Designing a minibinder against ketosteroid isomerase

Target, ketosteroid isomerase: MLNRKFVEEVFNFLCTDPQPFLERVSNNVHWTVKGTHKMAGEYNSKKDLVERAFAGIGRVLQEGKVMMKIKRILVDGDYAVAEMESICTALNGRRYNNTYCWIVKFENGLITEGTAYVDSALVQQILDENL

Starting binder: SANALLDAFEDMDDFMRFFSRQYPHFKHRLSPEDREFYERVKKNPGNFTEEEKERLVRILNQFMFFI

The predicted pose of the binder on its target:
Amino acid sequence: MLNRKFVEEVFNFLCTDPQPFLERVSNNVHWTVKGTHKMAGEYNSKKDLVERAFAGIGRVLQEGKVMMKIKRILVDGDYAVAEMESICTALNGRRYNNTYCWIVKFENGLITEGTAYVDSALVQQILDENL
Amino acid sequence: SANALLDAFEDMDDFMRFFSRQYPHFKHRLSPEDREFYERVKKNPGNFTEEEKERLVRILNQFMFFI
């Protein structure tokens, strides 16, 4: 059974240091970003996820660092749901204060599947204004 | 550990090609010491020490953002 405290520890790494978080992501992860914005789509490996993260929204944030706050975590079976907020500023000064819902599956302590829901309008607006 | 990001790439050559593509976008945010470090290791491609690998990873981790 997936332990709630373990899940909280994994997601709290996003708020501080992505390296321990990446240790909990399978190299063969299947990750889906929902929406119609430029970052939307399927990522079929950890390398793909990392490369796409650097190629998109990360390039247009002043902080250069994920500033996430966890709002709520739910656990059911092998799945976890994390509601989160970002607190970031784009290069043009617009706030990127987005809301996130991630649904992930853990297998043997690693994330093997993930689906990310975000405010697509804000993602696309930030990308259009700063790319 | 520093190796988690590296493990996503095929080898250090693959990682360094990726790093070099990203560097222009964040170079101005790096300390003078980290800029000098990168320029030094870039000029001497070859065997990277574990300490050098860890430092390269720490530099990239400053600018990683997940959707």

All structures here, and all verdicts on whether binding rises, falls or holds, are computed rather than measured.

Variant 1. Q: F63M+M64E+F65M+I67L alters the binder's C-terminal end, which touches target residues including Gly64, Phe54, Tyr96 and Val33. Is this variant predicted to bind worse? A: Yes, far worse. No reliable binding pose emerges, perhaps partly because glutamate brings charge to a hydrophobic surface. The starting binder remains the parent sequence.

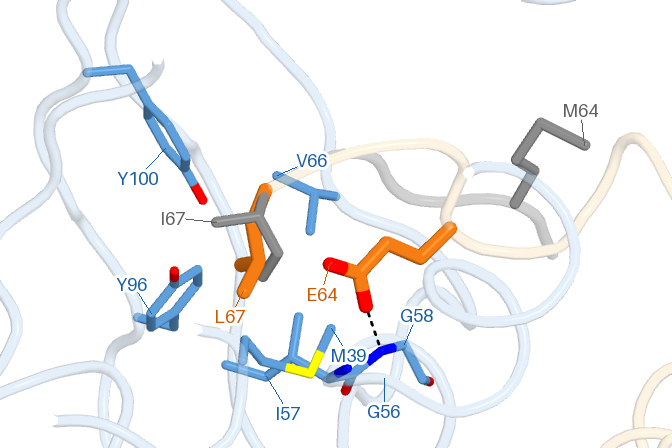
I67L and M64E near target Met39, Ile57 and Tyr96, with old side chains gray, new ones orange and target residues blue. Each close-up shows one of several predicted models, with close polar atoms joined by dashes; the text goes by what most predictions agree on, which may be fewer bonds.

Variant 2. Q: Binder Ala4 touches target Leu22 and Glu23, while binder Phe63, Met64 and Phe65 meet target Gly64, Phe54 and Leu61, respectively. Is predicted binding worse or better with A4V+F63Y+M64A+F65S? A: Much worse. The binder cannot be placed with confidence, possibly because alanine and serine bury too little nonpolar surface.

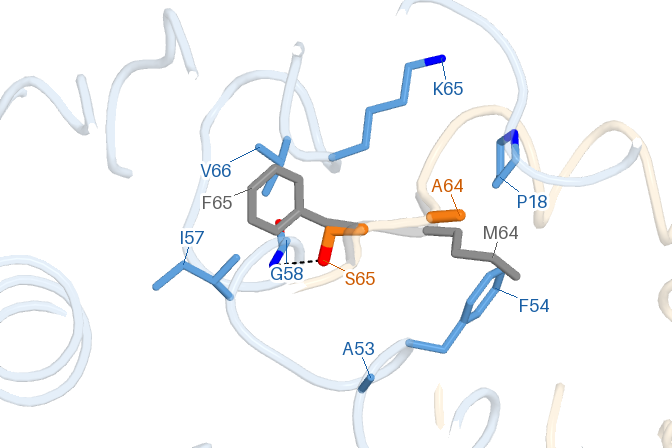
F65S and M64A with target Pro18, Phe54 and Ile57.

Variant 3. Q: Binder Phe18 rests on target Val50, Glu51 and Phe54, binder Val57 on target Gln19, and binder Phe65 and Phe66 on hydrophobic patches. Good or bad for predicted binding: F18L+V57L+F65H+F66Q? A: Very bad. No dependable pose is found, plausibly because polar groups replace both neighboring phenyl rings.

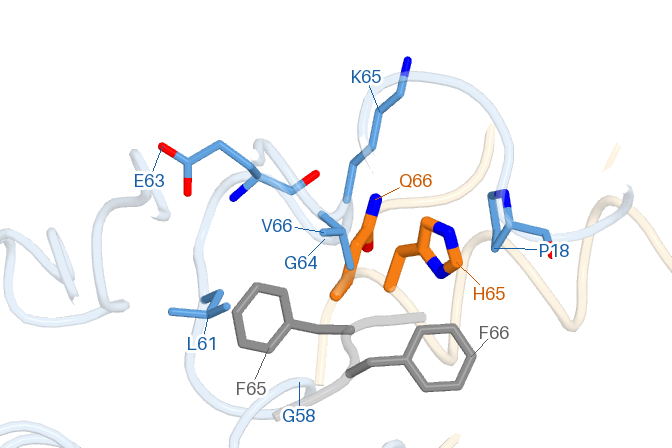
F66Q and F65H overlaid on the parent's pose, near target Leu61 and Val66.

Variant 4. Q: Binder Ala4 touches target Leu22 and Glu23, binder Val57 meets target Gln19, and binder Phe65 lies against target Ile57, Leu61, Val66 and Tyr96. Does A4N+V57S+F65H gain or lose predicted affinity? A: It loses affinity. Binder Asn4 adds hydrogen bonds to target Gln19 and Glu23, but the serine makes little contact and the histidine packs only against target Gly58 and Leu61. Lost hydrophobic packing probably outweighs the new bonds.

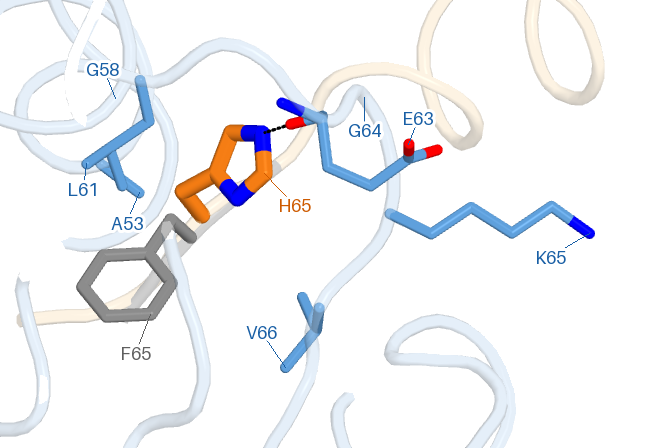
F65H beside target Gly58, Leu61 and Val66.

Variant 5. Q: S1N+F9Y+Q22M+F66R replaces a serine grazing target Glu23, a ring on target Val50, a glutamine hydrogen-bonded to target Arg59, and a ring among target Phe21, Leu22, Leu49 and Trp102. Is it expected to bind worse? A: Yes, much worse. Its placement is uncertain, and arginine's charge may be unwelcome in that nonpolar cluster.

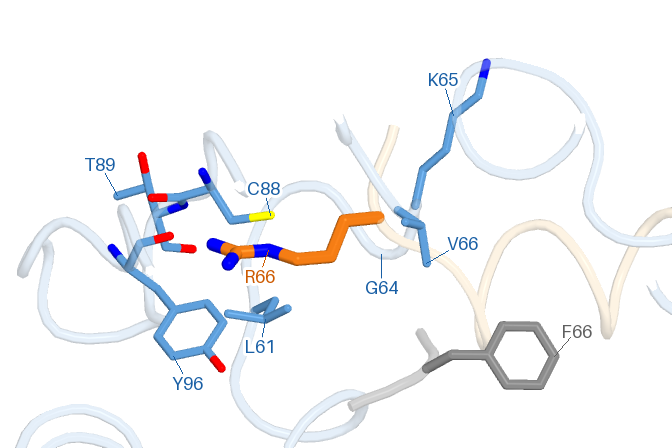
F66R superimposed on the parent's pose, with target Leu61, Val66 and Tyr96.

Variant 6. Q: Binder Phe18 covers target Val50, Glu51 and Phe54, binder Phe66 occupies that same cluster, and binder Ile67 touches target Val33 and Met39. Is modelled binding worse or better with F18H+F66P+I67V? A: Better, and this becomes the parent sequence. The proline meets target Phe54, Val66, Met68 and Trp102, the valine meets target Met39, Ala53 and Ile57, and the histidine keeps only target Glu51. Binder Phe65 gains a backbone hydrogen bond to target Phe54. Proline's rigidity may help reseat the tail, though no substitution is tested alone.

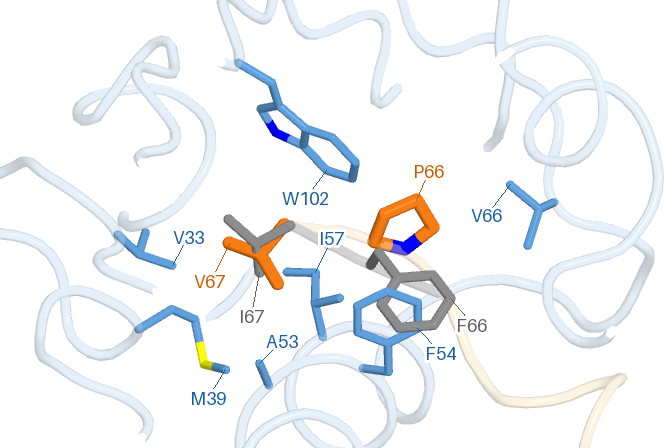
I67V and F66P among target Met39, Phe54 and Trp102.

Variant 7. Q: Binder Phe9 lies on target Lys47, Val50 and Glu51, while binder Pro66 and Val67 reach target Trp102 and Met39. Good or bad for computed binding: F9D+P66R+V67F? A: Very bad. No convincing pose results, perhaps because two nonpolar packing residues become charged.

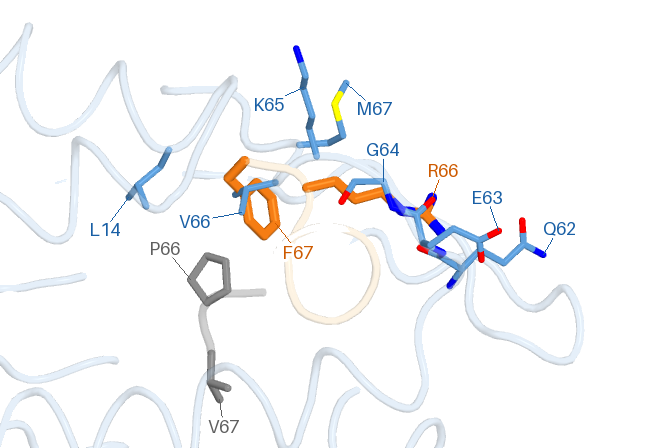
V67F and P66R overlaid on the parent's pose, near target Leu14 and Val66.

Variant 8. Q: Binder His18 touches target Glu51, binder Gln22 now only grazes the target, and binder Met64 rests on target Val50 and Phe54. Does H18F+Q22E+M64L gain or lose predicted affinity? A: It gains a great deal and becomes the parent sequence. The restored phenylalanine covers target Val50, Glu51 and Ala55, the glutamate forms a salt bridge with target Arg59, and the leucine adds target Ala55. Charge pairing and fuller packing may both contribute.

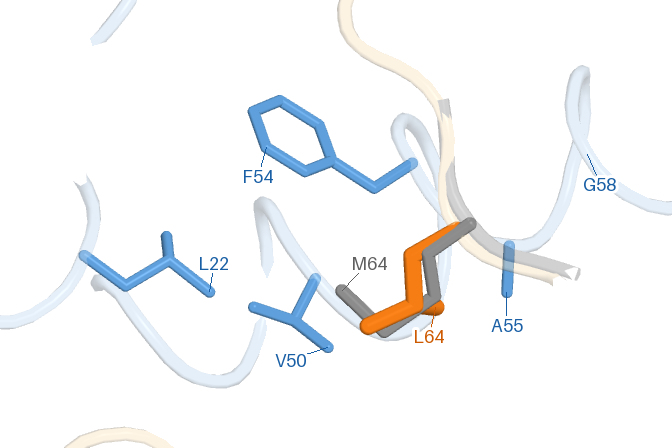
M64L with target Val50, Phe54 and Ala55.

Variant 9. Q: Binder His25 leans on target Arg59, binder Asn61 makes little contact, and binder Phe65 sits in a pocket including target Leu61, Met68, Cys88 and Tyr96. Is H25F+N61S+F65T predicted to bind worse? A: Yes, far worse. Contacts at binder positions 25 and 61 change little. Threonine keeps the backbone bond to target Phe54 but misses target Met68, Ser86, Cys88 and Tyr96, probably leaving the pocket underfilled.

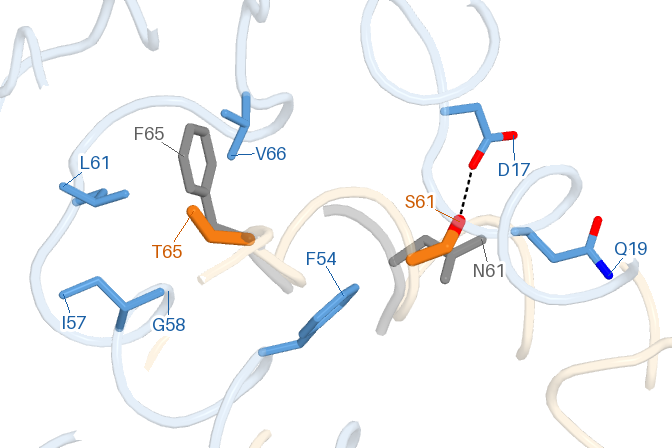
F65T and N61S with target Asp17, Phe54 and Leu61.

Variant 10. Q: Binder Ala2 makes a backbone hydrogen bond to target Gln19, which binder Asn3 and Asn61 merely brush, and binder His25 touches target Arg59. Is predicted binding worse or better with A2P+N3L+H25F+N61S? A: Better, and all four substitutions enter the parent sequence. The contacts hardly change and do not explain the gain. Since H25F+N61S also appears in variant 9, F65T is the likely cause of that loss.

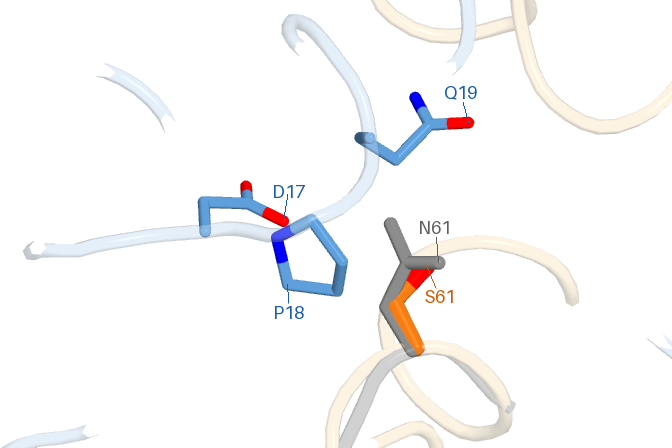
N61S near target Asp17, Pro18 and Gln19.

Variant 11. Q: Binder Leu5 touches target Val50, binder Phe9 lies on target Lys47 and Glu51, and binder Phe65 fills its pocket. Good or bad for modelled binding: L5R+F9K+F65V? A: Very bad. Neither new charged residue holds a lasting contact, and valine falls short of target Met68, Cys88 and Tyr96. Lost packing at both ends of the binder is a likely reason.

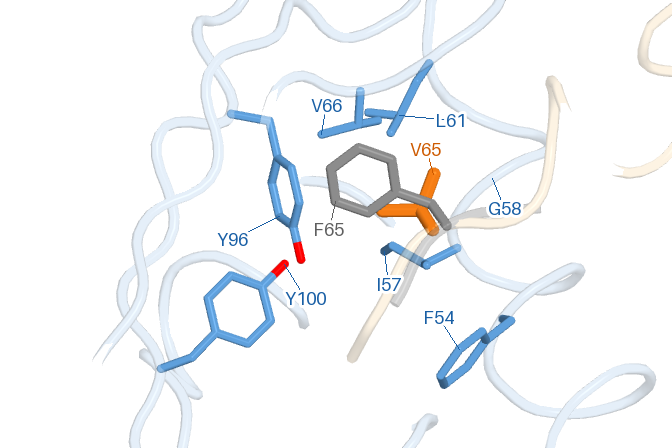
F65V with target Ile57, Leu61 and Tyr96.

Variant 12. Q: Binder Ser1 bonds through its backbone to target Gln19 and Glu23, binder Arg29 pairs with target Glu63, and binder Phe65 reaches target Met68 and Tyr96. Does S1A+R29K+F65D gain or lose computed affinity? A: It loses heavily. Alanine preserves the backbone bonds, but lysine drops the salt bridge. Aspartate hydrogen-bonds to the backbone of target Val66, probably poor compensation for putting charge in a hydrophobic site.

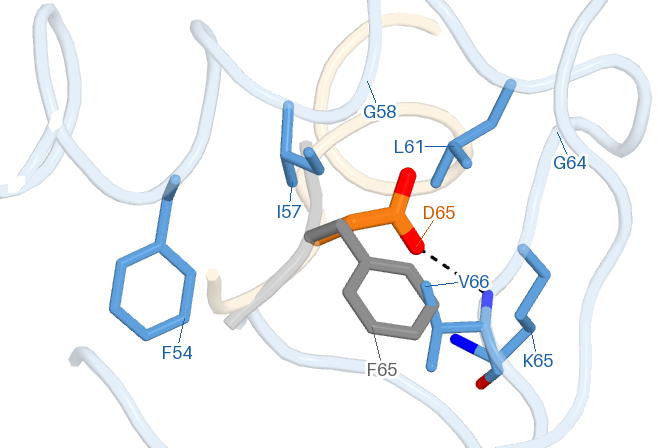
F65D beside target Leu61, Lys65 and Val66.

Variant 13. Q: Binder Leu5 and Phe18 share target Val50, binder Glu22 pairs with target Arg59, and binder Phe65 occupies the pocket. Is L5F+F18L+E22L+F65Y expected to bind worse? A: Yes, worse. Binder Phe5 adds target Leu22, but binder Leu18 keeps only target Glu51 and the salt bridge disappears. Tyrosine retains target Leu61, Ser86 and Cys88 while losing Ile57, Met68 and Tyr96. Any of these losses could matter.

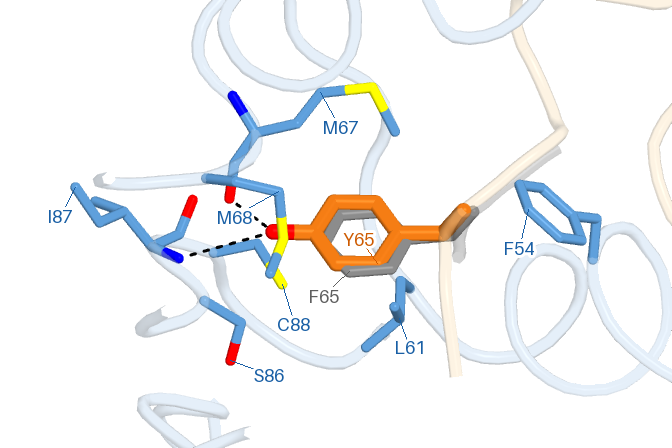
F65Y among target Leu61, Met68, Ser86 and Cys88.

Variant 14. Q: Binder Ala8, Phe18 and Phe63 touch target Lys47, Val50 and Glu63, respectively, and binder Pro66 nestles against target Leu14, Phe54, Met68 and Trp102. Is predicted binding worse or better with A8L+F18V+F63A+P66A? A: Far worse. Leucine picks up target Val50, but the three smaller residues scarcely reach the target. Lost packing and a more flexible tail are plausible causes.

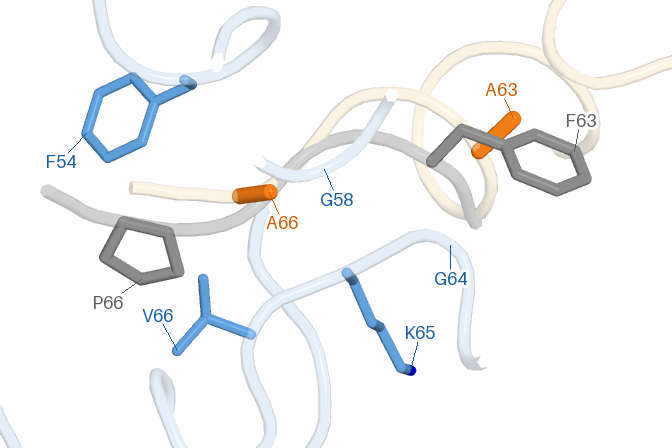
P66A and F63A near target Phe54, Gly64 and Val66, with the parent overlaid on the variant's pose.

Variant 15. Q: Binder Ala4 touches target Glu23, binder Gln62 and Phe63 sit by target Glu63, and binder Val67 meets target Val33, Met39, Ala53 and Ile57. Good or bad for predicted binding: A4N+Q62H+F63Y+V67F? A: Neither; it is about the same, and the parent sequence stays. The phenylalanine adds target His37, Tyr100, Val118 and Val123, and the tyrosine shifts to target Ala55, Gly58 and Arg59. Contacts lost by binder Pro2 and Leu5 may offset these gains.

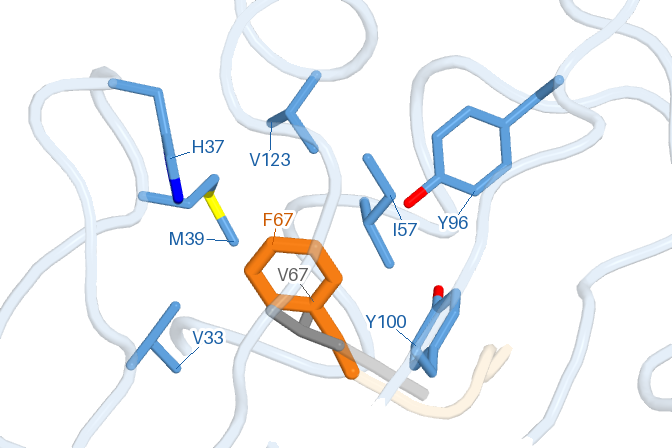
V67F with target Val33, His37, Met39 and Tyr100.

Variant 16. Q: Binder Ala8 rests on target Lys46 and Lys47, binder Asp14 and Glu22 form salt bridges with target Lys47 and Arg59, and binder Phe63 touches target Glu63. Does A8G+D14S+E22T+F63V gain or lose predicted affinity? A: It loses a great deal. Both salt bridges vanish and all four new residues make faint contact at most, which probably explains the drop. Glycine may also loosen the binder's first helix.

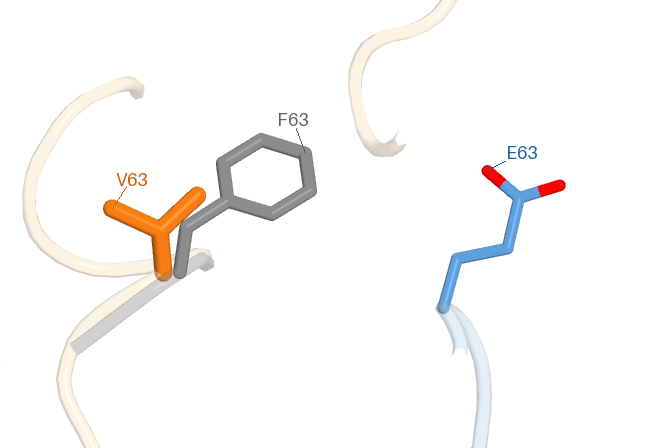
F63V beside target Glu63.

The best design overall is variant 10, predicted to bind far better than the starting binder. It carries A2P+N3L+Q22E+H25F+N61S+M64L+F66P+I67V, and its interface is modelled with confidence.

Final sequence: SPLALLDAFEDMDDFMRFFSREYPFFKHRLSPEDREFYERVKKNPGNFTEEEKERLVRILSQFLFPV

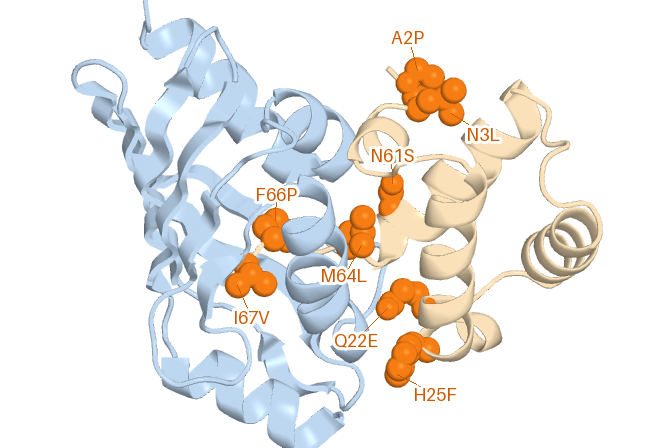
The final complex, with the target pale blue, the binder pale orange and side chains that differ from the start as orange spheres.

The predictions favor a hydrophobic binder tail. Leu64 covers target Val50, Phe54 and Ala55, while binder Phe65 fills the pocket lined by target Leu61, Met68, Cys88 and Tyr96. Binder Pro66 fits against target Phe54 and Trp102, and a nonpolar residue at binder position 67 meets target Val33 and Met39, where there appears to be room for valine or phenylalanine. Every variant replacing binder Phe65 fares worse, even with tyrosine, although each also carries other substitutions.

Outside the tail, the predictions favor nonpolar packing from binder Leu5, Phe9 and Phe18 around target Val50 and Glu51. They also favor complementary charges, with binder Asp14, Glu22 and Arg29 facing target Lys47, Arg59 and Glu63, respectively. They disfavor combinations that put charged or small polar residues at binder positions 64 to 66, shrink several packing side chains together, or remove those salt bridges.